Student: Which surface does our nanobody cover on the activator of HSP90 ATPase from Sphingobium cloacae?

The target is MECKVVKLDLCPGGGFETRMREDGGEFRPHVEGCFLEILPEARLVFTTVLTEGWRPAEPWLALTAIITFEAEGGGTRYSARVLHRNAADSKKHEDMGFQEGWGTAIDQLAAFVGRSS

The starting binder is QVQLQESGGGLVQAGGSLTLSCAVSGLTLSKYVVGWFRQAPGKEREFVAAIIGSVGSTYYTDSVKGRFTISRDNAKNTVFLQMNSLKPEDTAVYYCAAAGLPYAFGPPTEERFAYWGQGTQVTVSS

Structure prediction before any mutation:
């Protein structure tokens, strides 16, 4: 699996878009959504129910992610809290495996913001 | 070799029911998004329904909610679309499609699906 960031506009209403491919295949759309809040070095809030420019969207998985950055022992640690519309959507997220899809996108976003040491 | 083969299409009167089947080979259903798109004459292909992952969470476009039910049999590697209360506007070629789970983090567009069946015609007469 290869993932590339094709849009990263770090501002409220800015788009975040990634594409992925399997070995040697075509890149196909992966994550697509919109930032709600950008607090430098502190917090990012992102959602899949909007796209760039605050446009409503109908994603497979509707979620909002709150990514928090804190200083920890000379470095930066991030954590993510994921909010779903209801229990049914939360179950879809668990079914897909947090690390296999969303975790990869969050890790790339965090690395792009430049908090990793 | 991934293959998707639809069956069960046909002619039905408005208000009637049909069950579509999609026999899948070359992939494990529990590790994929598998679902249905449809294309009416003169229109673009649109998403209808999907079943996702090992638990089998389901997803429907608004125009079919409450009328269509997607399901699957993992042992037979087959996905079904039960279509009830059919309307003339449901007339279309129905396509089975599959995508890997990572492609589920965005809108249900056909670009996300790597594998497609050949389609089966559903015609709903008034």
């Amino acid at each position: 699996m290869e993932c590339k960031v094709v849009k990263l506009d770090l501002c409220p209403g800015g788009g975040f878009e990634t594409r992925m491919r399997e070995d040697g295949g075509e890149f196909r759309p992966h994550v697509e959504g919109c930032f709600l809040e950008i607090l430098p070095e502190a917090r990012l809030v992102f959602t899949t129910v909007l796209t760039e420019g605050w446009r409503p969207a109908e994603p497979w998985l509707a979620l909002t992610a709150i990514i928090t950055f804190e200083a920890e022992g000379g470095g930066t640690r991030y954590s993510a809290r994921v909010l779903h519309r209801n229990a049914a959507d939360s179950k879809k997220h668990e079914d897909m495996g947090f690390q296999e899809g969303w975790g990869t996108a969050i890790d790339q976003l965090a690395a792009f913001v430049g908090r990793s040491s | 070799q991934v293959q998707l083969q639809e069956s069960g299409g046909g002619l039905v009167q408005a208000g009637g029911s049909l069950t579509l089947s999609c026999a899948v080979s070359g992939l494990t259903l529990s590790k994929y998004v598998v679902g249905w798109f449809r294309q009416a004459p003169g229109k673009e292909r649109e998403f209808v329904a999907a079943i996702i992952g090992s638990v089998g969470s389901t997803y429907y476009t608004d125009s079919v909610k409450g009328r269509f039910t997607i399901s699957r049999d993992n042992a037979k590697n087959t996905v079904f679309l039960q279509m009830n209360s059919l309307k003339p506007e449901d007339t279309a070629v129905y396509y089975c499609a599959a995508a890997g789970l990572p492609y589920a983090f965005g809108p249900p567009t056909e670009e996300r699906f790597a594998y497609w069946g050949q389609g089966t015609q559903v015609t709903v007469s008034s």

Tutor: A patch where helices, strands and loops meet. Every structure here, and every rise, fall or tie in binding, is computed rather than measured. Numbering runs sequentially along each chain, not by an antibody scheme. The starting binder, our first baseline, has no reliable pose.

Student: Where does G106→L, in CDR3, stand against the baseline?

Tutor: Behind it in predicted binding. Neither version docks convincingly, so contacts cannot explain why.

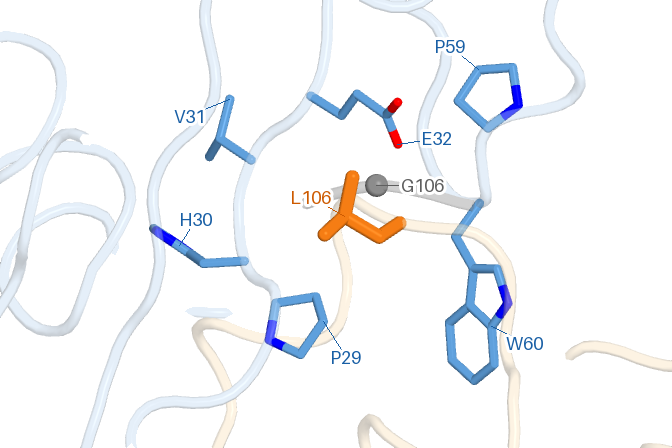
G106→L near target H30 and W60, with the old side chain gray, the new one orange and target residues blue. In every panel, a dashed line is a polar contact in that particular model; only those that persist from model to model count as bonds in the text.

Student: Say we introduce A50→H/G53→N/F105→Y/G106→Y. Gain, loss or no real change?

Tutor: A predicted loss. These CDR2 and CDR3 mutations all add bulk, but the pose stays uncertain and none can be singled out.

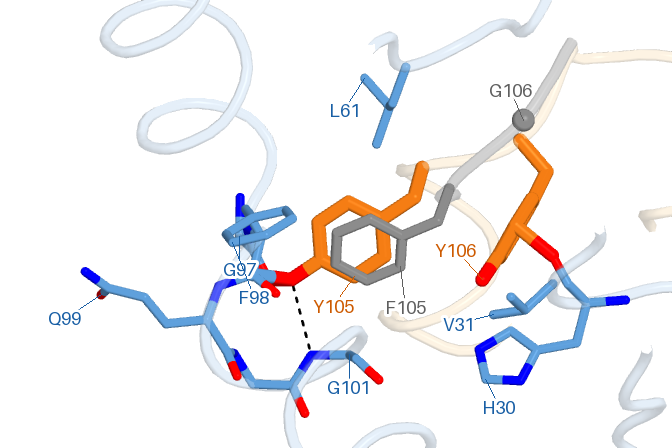
F105→Y/G106→Y near target H30 and F98, with the old binder laid onto the new pose.

Student: Should A114→R be avoided?

Tutor: No, it boosts predicted binding and becomes the baseline. A credible pose appears, with this CDR3 arginine forming a salt bridge to target E22 and resting against target R28. Its long, positive side chain plausibly reaches an acid that alanine cannot.

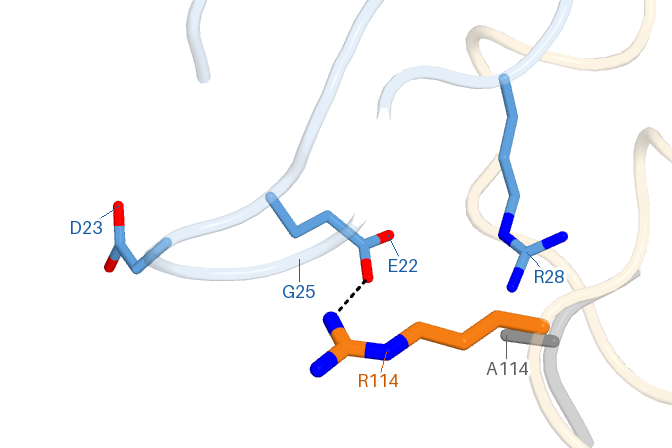
A114→R with target E22 and R28.

Student: What does G53→L/S57→T/A99→M/R114→A do to affinity?

Tutor: Nothing discernible is predicted, so the baseline stays. The bridge to target E22 goes, as does binder F47's contact with target W60, while the new M99 packs against that tryptophan. In CDR2, L53 loses a faint contact and T57 still grazes target K92. Gains and losses may cancel.

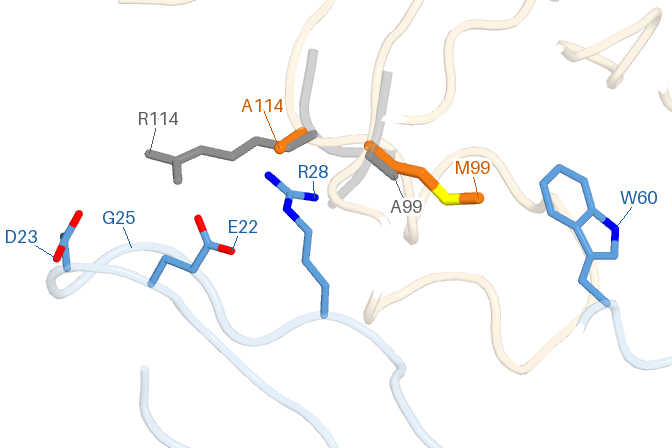
R114→A/A99→M with target E22, R28 and W60.

Student: Would A104→Y/P108→G/F113→R/R114→M help or hurt?

Tutor: Hurt badly, in the model, leaving no dependable pose. Binder A104, P108 and F113 all lie against target W60 in the baseline, and A104 makes a backbone hydrogen bond to target L61. This step probably disturbs that nonpolar cluster, besides removing the salt bridge.

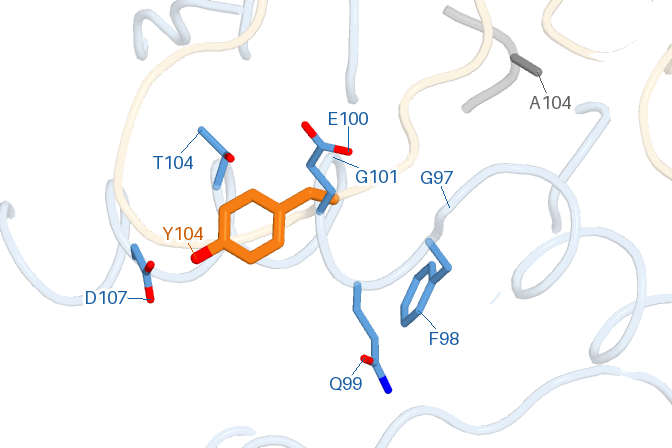
A104→Y laid onto the earlier pose, near target F98 and E100.

Student: How does G53→S/Y103→F/A104→G/F105→L compare?

Tutor: It falls behind in the predictions, with an uncertain pose. Phenylalanine lacks the hydroxyl that binder Y103 can offer the backbone of target M20. Leucine may also underfill the pocket around binder F105, lined by target V31, L61, L63, M96 and W102. Either could contribute.

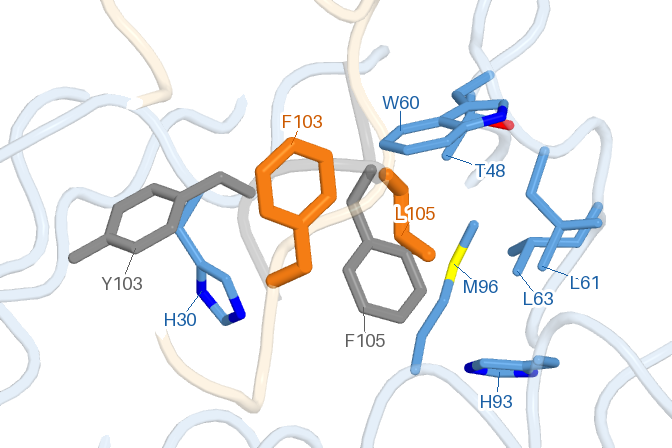
F105→L/Y103→F with target H30, L61, L63 and M96.

Student: Gain or loss with L101→F/P108→N/F113→D?

Tutor: A large predicted loss, and no trustworthy pose. Binder L101 normally touches target M96, and P108 and F113 touch target W60. Polar replacements likely suit that broad ring poorly.

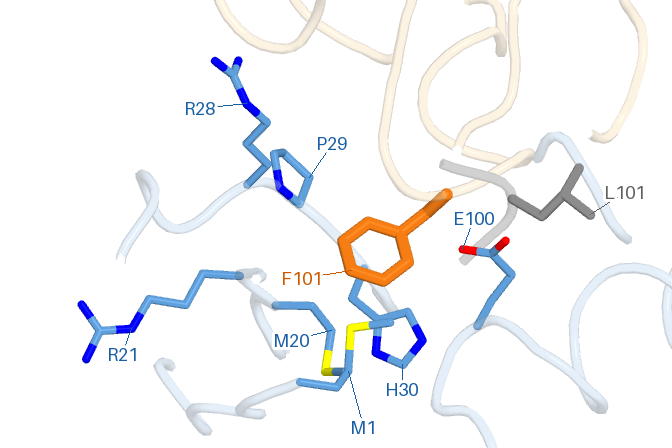
L101→F near target M1, M20 and H30.

Student: Is A50→L/A104→K/G106→L one to avoid?

Tutor: Yes, predicted binding drops sharply and the pose becomes unreliable. All these small residues sit beside target W60, so crowding is plausible, as is a cost for burying lysine's charge.

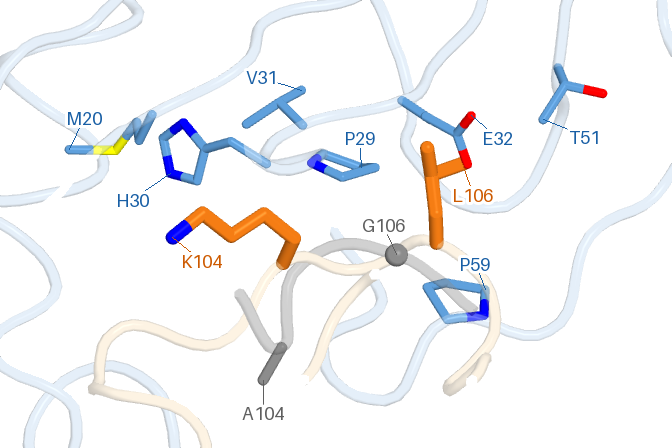
A104→K/G106→L laid onto the earlier pose, near target H30, E32 and P59.

Student: How does P108→T alone affect affinity?

Tutor: Computed affinity decreases steeply, and docking turns uncertain. Here one mutation is responsible. Proline probably both presents a nonpolar ring to target W60 and holds CDR3 in shape, which threonine would do less well.

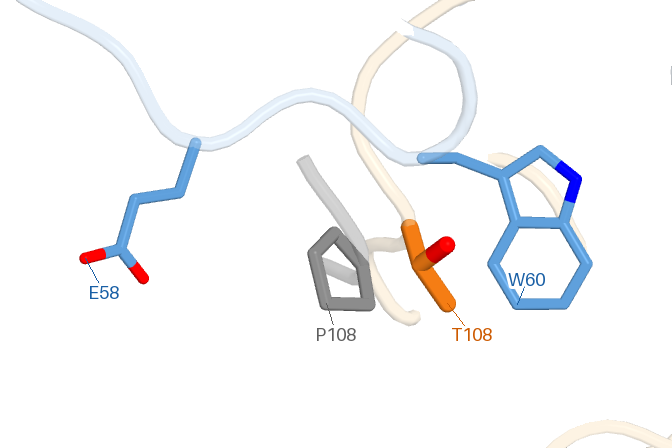
P108→T with target E58 and W60.

Student: Does G56→R/L101→Q/E111→K help?

Tutor: It is predicted to hurt greatly, with no settled pose. Binder G56 only brushes target D95, but glutamine puts a polar group where leucine meets target M96. Lysine reverses the charge of binder E111, which pairs with target R19, so repulsion may contribute.

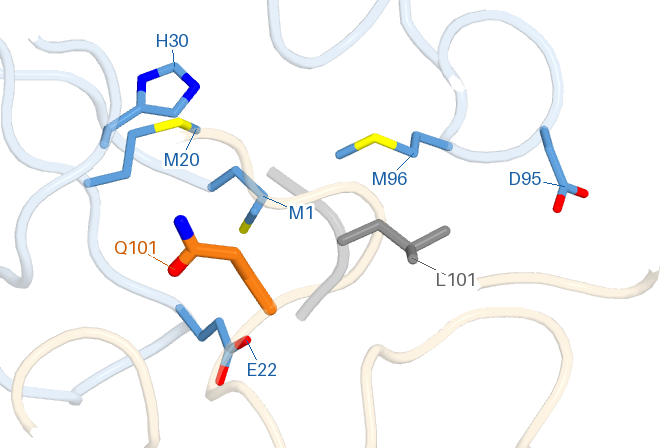
L101→Q laid onto the earlier pose, near target D95 and M96.

Student: Where does G100→R/P102→E/F105→Y stand?

Tutor: Far ahead in predicted binding, making it the baseline. Binder R100 lies against target M1 and E22, which glycine scarcely reached. E102 keeps proline's contact with target M1, adds M20 and M96, and makes a backbone hydrogen bond to H30. Y105 occupies the same pocket and hydrogen-bonds to target H93, suggesting room for a polar tip. The credit is shared, especially as F105→Y also features in an earlier losing combination.

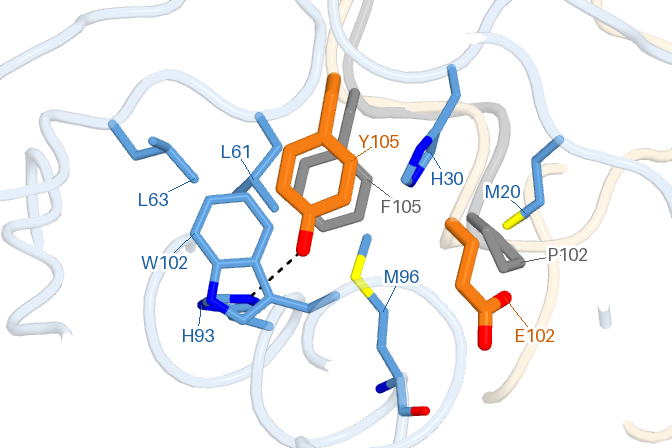
F105→Y/P102→E with target M20, H30, H93 and W102.

Student: Say we now make R114→A by itself. What changes?

Tutor: The model shows a loss. Alanine still touches target R28 but gives up the bridge to E22, and binder F47 leaves target W60. This supports a role for the charge pair, which other mutations may have masked in the earlier tie.

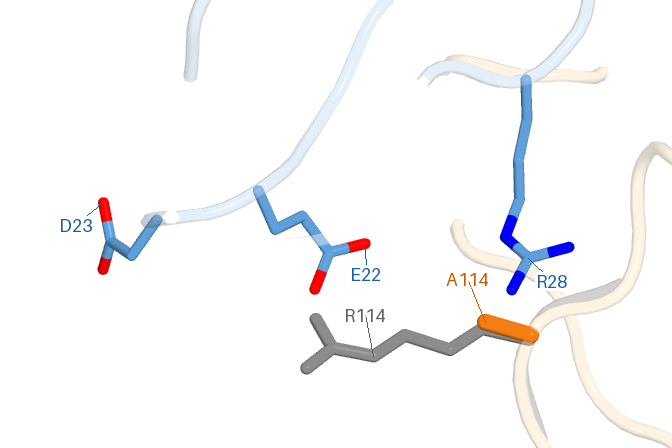
R114→A beside target E22, D23 and R28.

Student: Should we avoid S30→N/G53→L/A99→M/G106→L?

Tutor: No, predicted binding improves, and this is the new baseline. Binder L106 gives up glycine's backbone bond to target W60 but packs against P29, H30 and E32, while binder Y105 gains backbone bonds to target W60 and L61. N30, in CDR1, and M99 barely reach the target, and L53 makes no lasting contact. Leucine's packing may explain the gain, but it is not isolated, and G106→L fares poorly in earlier backgrounds, so context seems to matter.

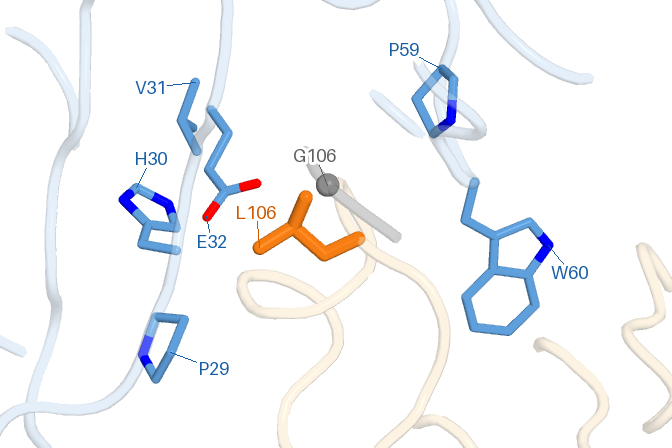
G106→L with target P29, H30, E32 and W60.

Student: What is the effect of A50→L/T58→H/Y59→V/Y105→T?

Tutor: Predicted affinity falls greatly, leaving no credible pose. Threonine is probably too short to fill Y105's pocket or reach target H93 and W102. The CDR2 mutations also alter the contacts with target W60, particularly by removing binder Y59's ring.

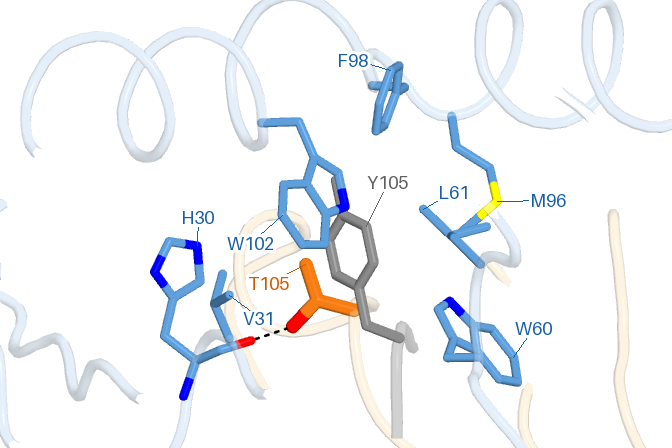
Y105→T with target V31, L61, M96 and W102.

Student: Would N30→S/E102→P/L106→G/R114→A help or hurt?

Tutor: Hurt considerably, by prediction. Glycine gives up leucine's packing on target P29 and E32, and alanine loses the bridge to E22, although binder R100 takes that up. Binder S54 also loses its hydrogen bond to target D95. Proline retains glutamate's contacts, so its part is unclear.

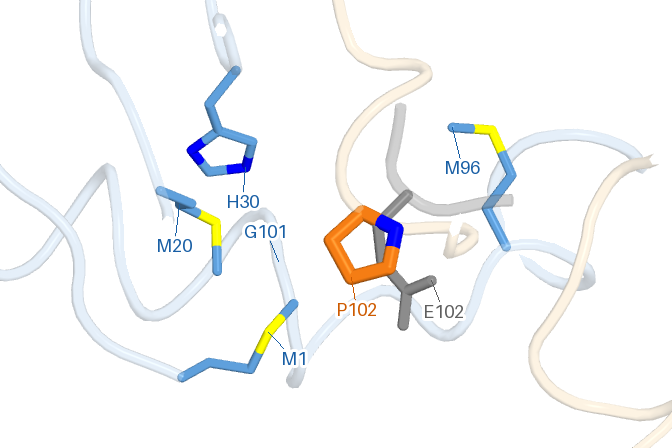
E102→P with target M1, M20 and H30.

Student: How does L106→P compare with the baseline?

Tutor: Far behind in the model, without a reliable pose. Proline likely cannot reproduce leucine's reach across target P29, H30 and E32, and may distort the backbone beside binder Y105.

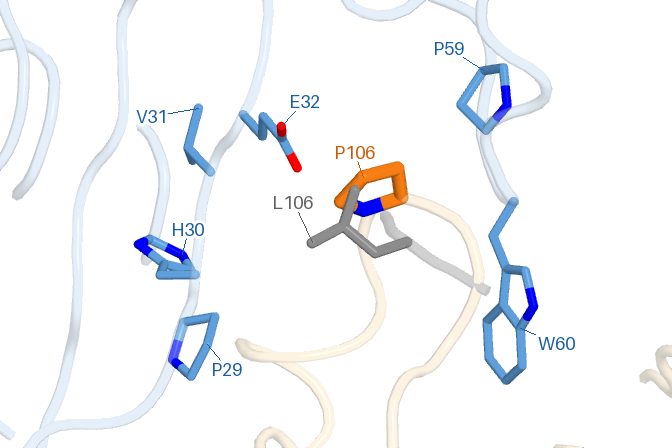
L106→P near target P29, H30 and E32.

Student: And N30→S/R100→P/E102→P/L106→G: gain or loss?

Tutor: A large predicted loss. Binder P100 still touches target E22 but loses M1, P102 preserves glutamate's contacts, and G106 again sheds packing. Binder I52 and S54 lose contacts too. Since R114 stays this time, the reversions at 30, 102 and 106 shared by both steps are suspects.

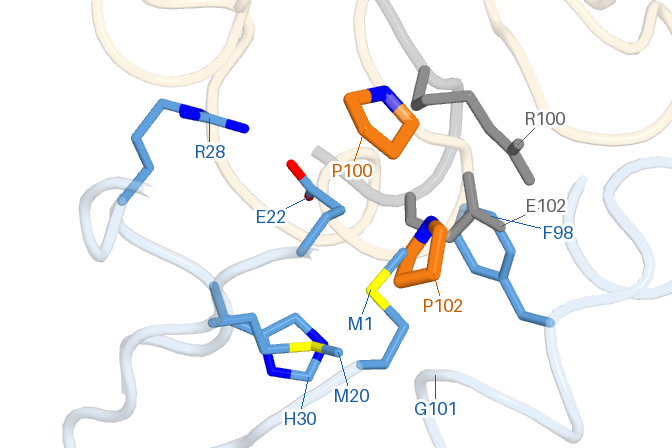
E102→P/R100→P with target M1, M20, E22 and H30.

Student: Which design comes out best overall?

Tutor: The one carrying S30→N/G53→L/A99→M/G100→R/P102→E/F105→Y/G106→L/A114→R. It has a confident modelled interface and far better predicted binding than the start.

Its sequence is QVQLQESGGGLVQAGGSLTLSCAVSGLTLNKYVVGWFRQAPGKEREFVAAIILSVGSTYYTDSVKGRFTISRDNAKNTVFLQMNSLKPEDTAVYYCAAMRLEYAYLPPTEERFRYWGQGTQVTVSS

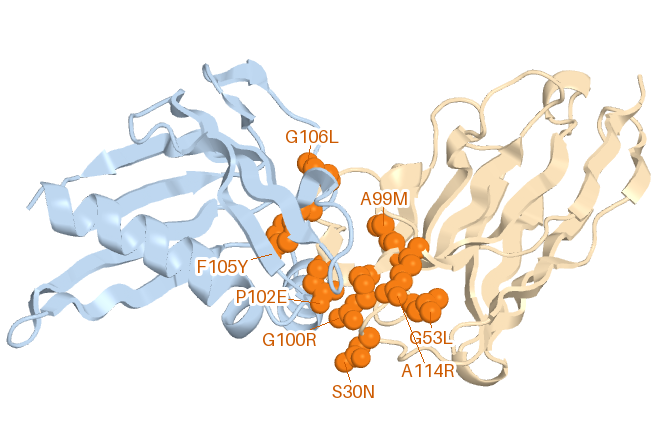
The final complex, target pale blue and binder pale orange, with side chains that differ from the start as orange spheres.

Student: So what does this target want from a binder?

Tutor: The predictions favor an interface carried mainly by CDR3. Single mutations support arginine at 114 for target E22, proline at 108 against target W60, and avoiding proline at 106.

Combined mutations suggest the rest. Binder position 105 suits a large aromatic, with tyrosine reaching target H93 and W102. In that setting, R100, E102 and L106 cover the target's M1, M20 and P29 to E32. The models also favor keeping binder L101 against target M96, Y103 for the backbone of target M20, a small alanine at 104, and CDR2's I52 and Y59 on target W60.

They disfavor shrinking 105, reversing the charge at 111, and putting polar or charged replacements against target W60.